Sequence changes at the interface of a minibinder for the bleomycin resistance protein

The target was the bleomycin resistance protein from Acinetobacter, and the binder was a 64-residue minibinder.

Target sequence: MDYIAANLPALDFDATRNFYAMLGFQCLYQSDVWMMLKKENLKLEFFHHPELDPKNSWHSACIRVQELSILDQAWRNLDWSAFPNACITEMQQLAEIELFCVIDINGSLLRCIQQH

Starting binder sequence: MKTIEEMIKEIKEILKKIEEEGGDPDPELKYSLEYIYKALKKQDAVDILVALKMAKNAYGSLIQ

All structures and all effects on binding were computed, taken from a structure prediction model's assessment of the interface, and none was measured.

1. The starting design was the first incumbent, and each candidate altered the best design to date. The first carried V46A/L49R on the binder's helix 3. There, V46 had packed against the target's C87 and L49 against its I103. Basically, V46A/L49R was predicted to push binding upward, and both mutations were carried forward. A46 kept its contact with C87. R49 still packed on I103, and its side chain also hydrogen-bonded to the backbone of the target's N85. That added polar contact probably helped, although the two mutations were never separated.

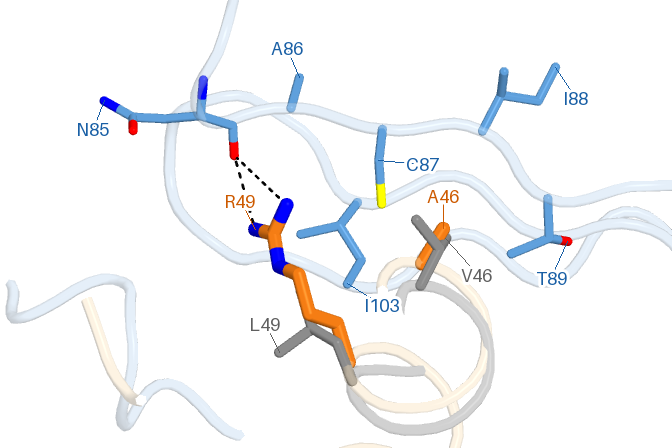
Close-up of V46A/L49R, with the old side chains in gray, the new ones in orange and target residues, including N85, C87 and I103, in blue. Dashes in these pictures mark polar contacts in a single prediction; the text goes by what most predictions agree on, which may be fewer bonds.

2. The next candidate carried Y31L/K38E on helix 2 of the binder. Y31 had packed on the target's L94 and I97, and K38 on L94. For binding to the target, Y31L/K38E was predicted to be harmful, and the incumbent was retained. L31 kept only I97, while E38 made no more than slight contact with Q92 and L94. Elsewhere, the binder's N57 lost its hydrogen bonds to R111 and to the backbone of W58. Leucine has no aromatic ring, which may have cost packing, but the share of each mutation is unknown.

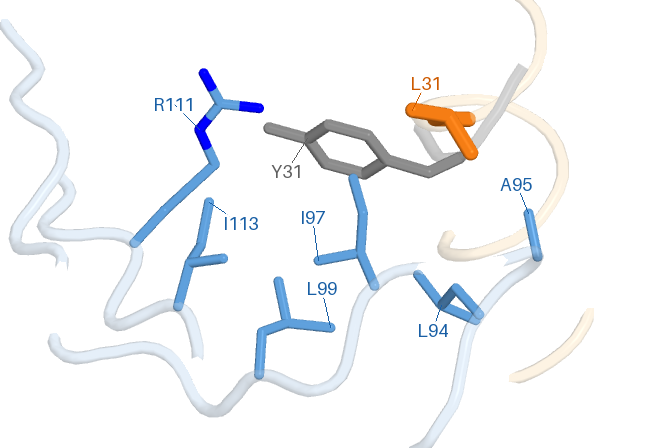
Close-up of Y31L, with the target's L94, I97, R111 and I113 among the residues drawn.

3. E28S/A46L followed. On helix 2, the binder's E28 had formed a salt bridge with the target's R111; on helix 3, A46 had packed on C87. Assuming the binder acquired E28S/A46L, the complex with the target was predicted to be much less stable, so neither mutation was kept. The model could not place either new side chain with confidence, leaving no contacts to interpret. Serine carries no charge to pair with R111, which plausibly accounts for part of the loss.

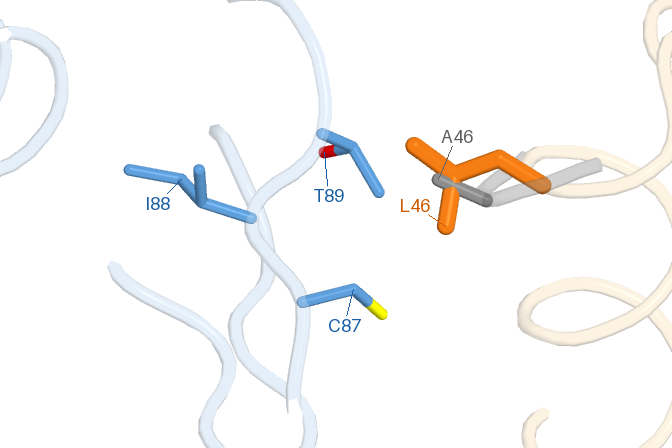
Close-up of A46L, with the target's C87, I88 and T89.

4. R49E/K56I changed two positions on helix 3. R49 had packed on the target's I103 and hydrogen-bonded to the backbone of N85, and K56 had packed on W58. With R49E/K56I, the binder was predicted to bind the target far less avidly, and the incumbent stood. Again, neither new side chain had a reliable position. Glutamate put a negative charge where arginine had a positive one, which may have cost the bond to N85, though K56I could have contributed.

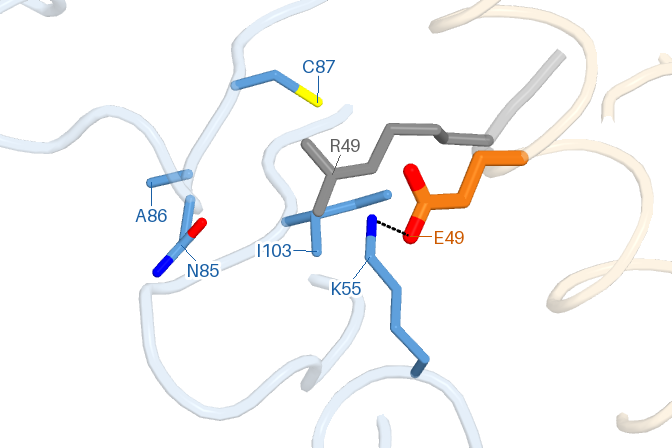
Close-up of R49E, with the target's K55, N85, A86, C87 and I103.

5. The next candidate combined Y35F on helix 2 with A45E on helix 3. Y35 had packed on the target's Q92, and A45 had no lasting contact with the target. As long as Y35F/A45E was included, the binder was predicted to outbind the incumbent, and both mutations were carried forward. F35 packed on T89 as well as Q92, whereas E45 still touched nothing consistently. The binder's K38 regained a hydrogen bond to the backbone of Q93, and R49 exchanged I103 for C87. Losing the tyrosine hydroxyl possibly eased packing here; what A45E contributed is unresolved.

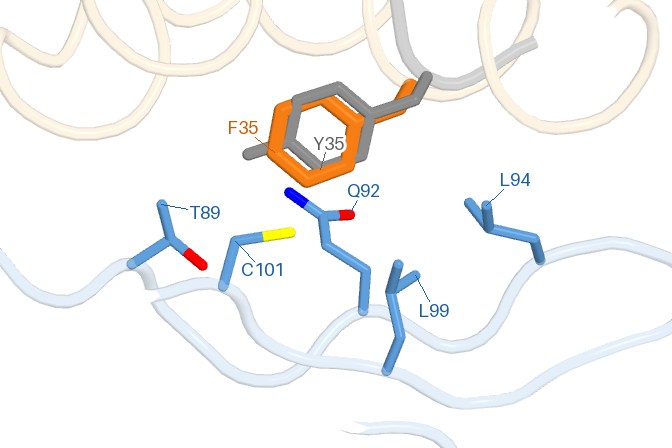
Close-up of Y35F, with the target's T89, Q92, L94, L99 and C101.

6. Y31M/F35M replaced both aromatic residues on this face of helix 2. Y31 had packed on the target's I97, L99 and R111, and F35 on T89 and Q92. With Y31M/F35M tried, binding to the target dropped sharply, per the model, and the incumbent was kept. M31 packed on L94 and I97, and M35 on L94 and L99, while the binder's E34 lost its hydrogen bond to the backbone of A95. Flexible methionines were probably poor substitutes for the two rings, although the mutations were tested only together.

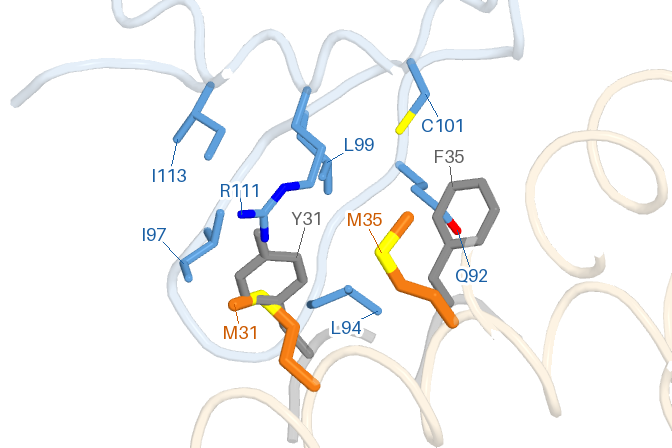
Close-up of Y31M/F35M, with the target's Q92, L94, I97, L99 and R111 among the residues drawn.

7. F35I/K53L paired helix 2 with helix 3. F35 had packed on the target's T89 and Q92. K53 had hydrogen-bonded to the backbone of P54, S57 and G107, and had packed on I103 and G107. Basically, F35I/K53L was predicted to push binding far downward, and it was dropped. Neither replacement was placed confidently. A leucine side chain cannot form hydrogen bonds, so losing those made by K53 is a likely part of the cost.

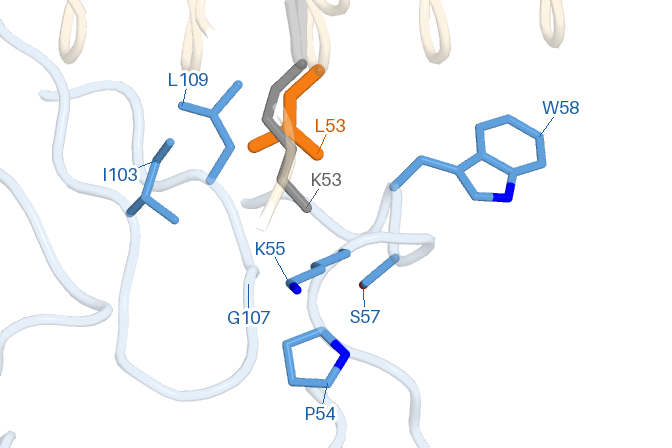
Close-up of K53L, with the target's P54, S57, I103, G107 and L109 among the residues drawn.

8. F35W/K53R revisited the same two positions, where F35 still packed on the target's T89 and Q92 and K53 still held the backbone of P54, S57 and G107. For binding to the target, F35W/K53R was predicted to be harmful, and the incumbent remained. W35 kept both contacts and added L99 and C101. R53 kept its bonds to S57 and G107 but lost the one to P54, along with its packing on I103 and G107. The bulkier arginine may have fitted less well than lysine, outweighing what tryptophan gained.

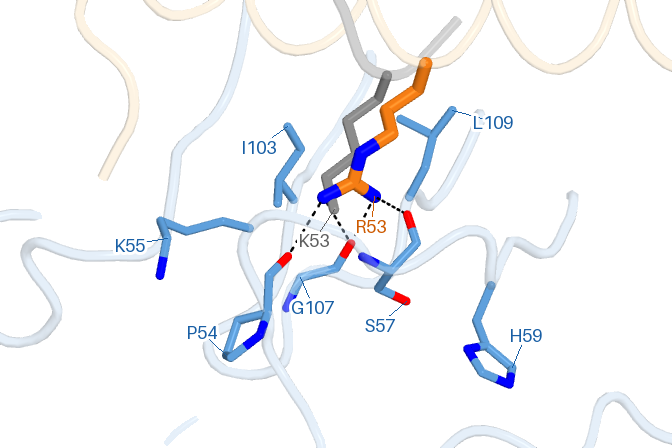
Close-up of K53R, with the target's P54, S57, H59, I103 and G107 among the residues drawn.

9. F35H was tested alone, again replacing a side chain packed on the target's T89 and Q92. Assuming the binder acquired F35H, the complex with the target was predicted to be much less stable, and F35 stayed. H35 hydrogen-bonded to Q92 and packed on L94, but it lost T89. Histidine is aromatic but more polar than phenylalanine, so a ring alone was apparently not enough at this position.

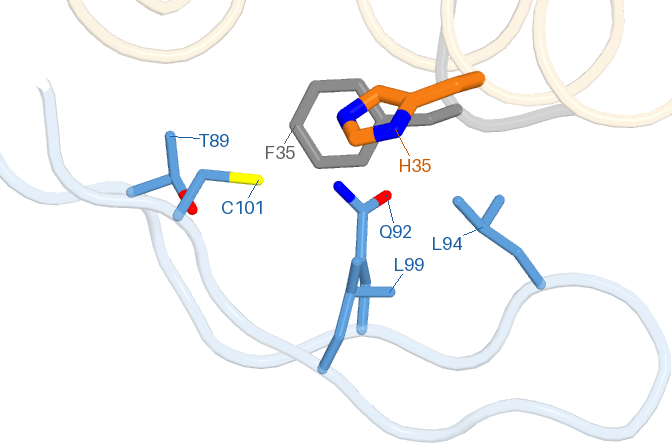
Close-up of F35H, with the target's T89, Q92, L94, L99 and C101.

10. E34R, also a single mutation, lay on helix 2. E34 had packed on the target's L94 and hydrogen-bonded to the backbone of A95. With E34R, the binder was predicted to bind the target far less avidly, and the mutation was not kept. R34 made only glancing contact with L94 and A95, and the hydrogen bond was gone. Replacing a negative side chain with a positive one probably removed an interaction that this stretch of the target favored.

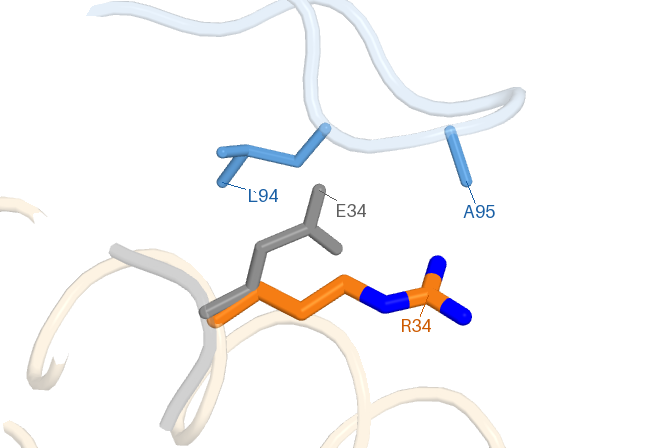
Close-up of E34R, with the target's L94 and A95.

11. R49M/V50I altered neighboring residues on helix 3. R49 had packed on the target's C87 and hydrogen-bonded to the backbone of N85, while V50 had packed on T89, C101, I103 and L109. As long as R49M/V50I was included, the binder was predicted to underperform the incumbent by a wide margin, so the original pair stayed. The new side chains could not be positioned reliably. Methionine cannot replace arginine's charged, hydrogen-bonding group, which may explain some of the loss; the effect of V50I cannot be separated.

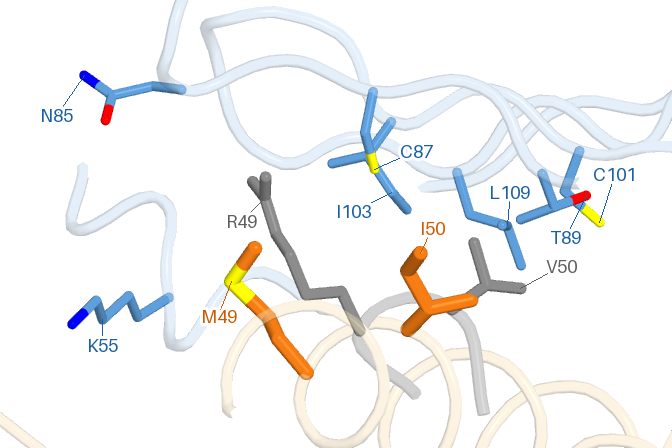
Close-up of R49M/V50I, with the target's N85, C87, T89, I103 and L109 among the residues drawn.

12. E34K/Q64R joined helix 2 to the binder's C-terminal loop. E34 had packed on the target's L94 and hydrogen-bonded to the backbone of A95, and Q64 had lightly touched W58. With E34K/Q64R tried, binding to the target fell steeply, per the model, and the incumbent was retained. K34 packed on L94 and A95 without the hydrogen bond, and R64 had no lasting contact. As with E34R, a positive charge had replaced a negative one, the likelier source of the loss.

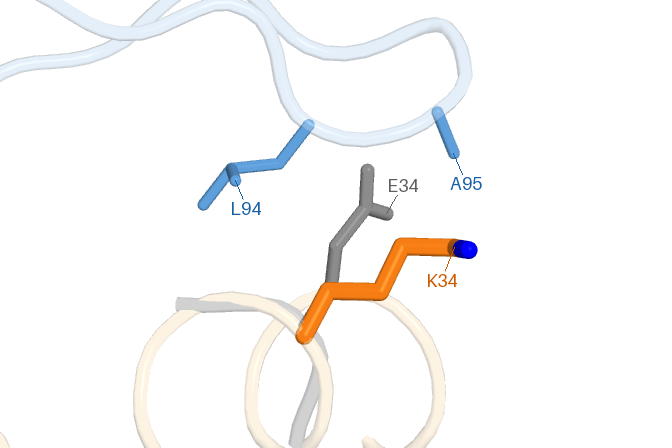
Close-up of E34K, with the target's L94 and A95.

13. E28S/K53R came next. E28 had held its salt bridge with the target's R111, and K53 its hydrogen bonds to the backbone of P54, S57 and G107. Basically, E28S/K53R was predicted to push binding downward, and neither mutation was kept. S28 made no steady contact. R53 bonded to the backbone of S57, H59 and G107 and packed on L109, but gave up P54 and I103. Loss of the salt bridge probably contributed, since serine is uncharged.

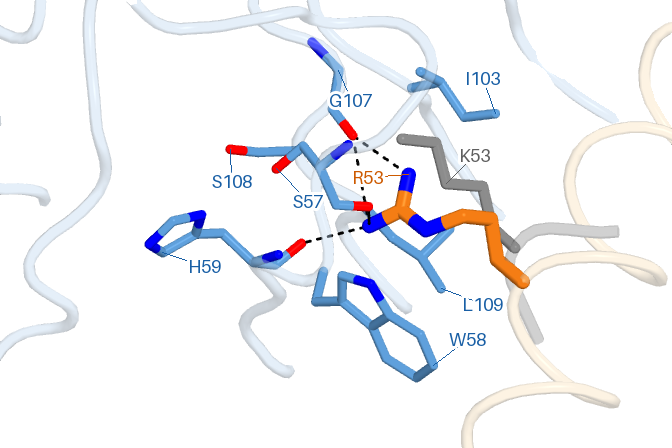
Close-up of K53R, with the target's S57, H59, I103, G107 and L109 among the residues drawn.

14. K56H was a single mutation on helix 3, where K56 had only brushed the target's K55 and N56. For binding to the target, K56H was predicted to be beneficial, and it was carried forward. H56 packed on W58, as did the binder's L52, and the binder's K2 gained a hydrogen bond to N56. Some contacts were lost, including that of F35 with T89. Histidine's aromatic ring probably suited the neighboring tryptophan better than lysine's flexible chain did.

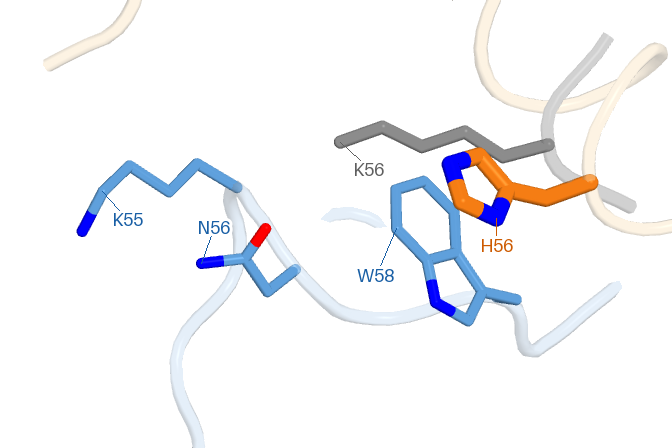
Close-up of K56H, with the target's K55, N56 and W58.

15. E10Y/Y31L combined helix 1 with helix 2. E10 had lightly touched the target's W58, and Y31 had packed on I97. Assuming the binder acquired E10Y/Y31L, the complex with the target was predicted to be less stable, and the incumbent stood. Y10 found no steady contact, L31 packed on L94 and I97, and the binder's N57 lost its hydrogen bond to S60. Other contacts were gained, so the contacts do not clearly explain the result.

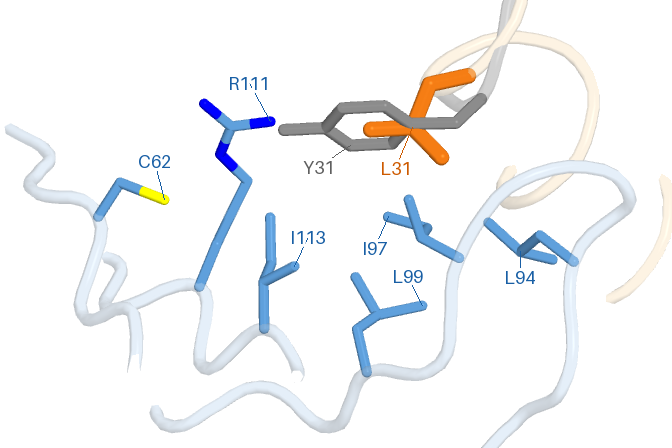
Close-up of Y31L, with the target's L94, I97, L99, R111 and I113 among the residues drawn.

16. A46L/H56Y changed helix 3, where A46 had packed on the target's C87 and H56 on W58. With A46L/H56Y, the binder was predicted to bind the target far less avidly, and A46 and H56 remained. Both replacements kept their target partners, so their own contacts do not explain the fall. The binder's R49 exchanged C87 for I103, and V50 lost L109. The larger leucine may have crowded its surroundings, but this is uncertain.

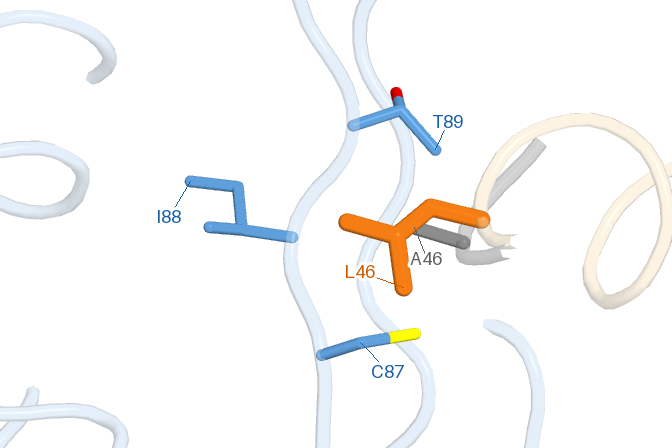
Close-up of A46L, with the target's C87, I88 and T89.

The overall best design was therefore the starting sequence with V46A, L49R, Y35F, A45E and K56H. It was predicted to bind far better than the starting design, through a confidently modelled interface.

Final binder sequence: MKTIEEMIKEIKEILKKIEEEGGDPDPELKYSLEFIYKALKKQDEADIRVALKMAHNAYGSLIQ

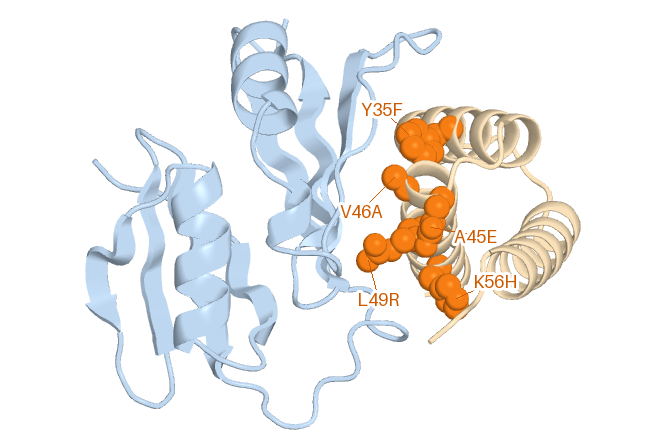
The whole final complex, with the target in pale blue, the binder in pale orange and the side chains that differ from the start as orange spheres.

For this target, the predictions favor a binder that matches each patch with a particular kind of side chain. On helix 2, they favor a negative residue at 34, beside L94 and the backbone of A95, and advise against a positive one. Position 35 favors phenylalanine: histidine failed alone, and methionine, isoleucine and tryptophan failed in pairs. Tyrosine at 31 and glutamate at 28, facing R111, also appear worth keeping, though their replacements were never tested alone.

On helix 3, lysine at 53 seems best kept for its hydrogen bonds to the target's backbone, as both leucine and arginine accompanied losses. Arginine at 49, near N85, and a small alanine at 46, against C87, are favored with similar caution. Histidine at 56, against W58, has the clearest support, having improved the prediction alone. The main things to avoid are reversed charge at 34, lost hydrogen-bonding groups at 49 and 53, and added bulk at 46. A new contact was no guarantee of a better prediction.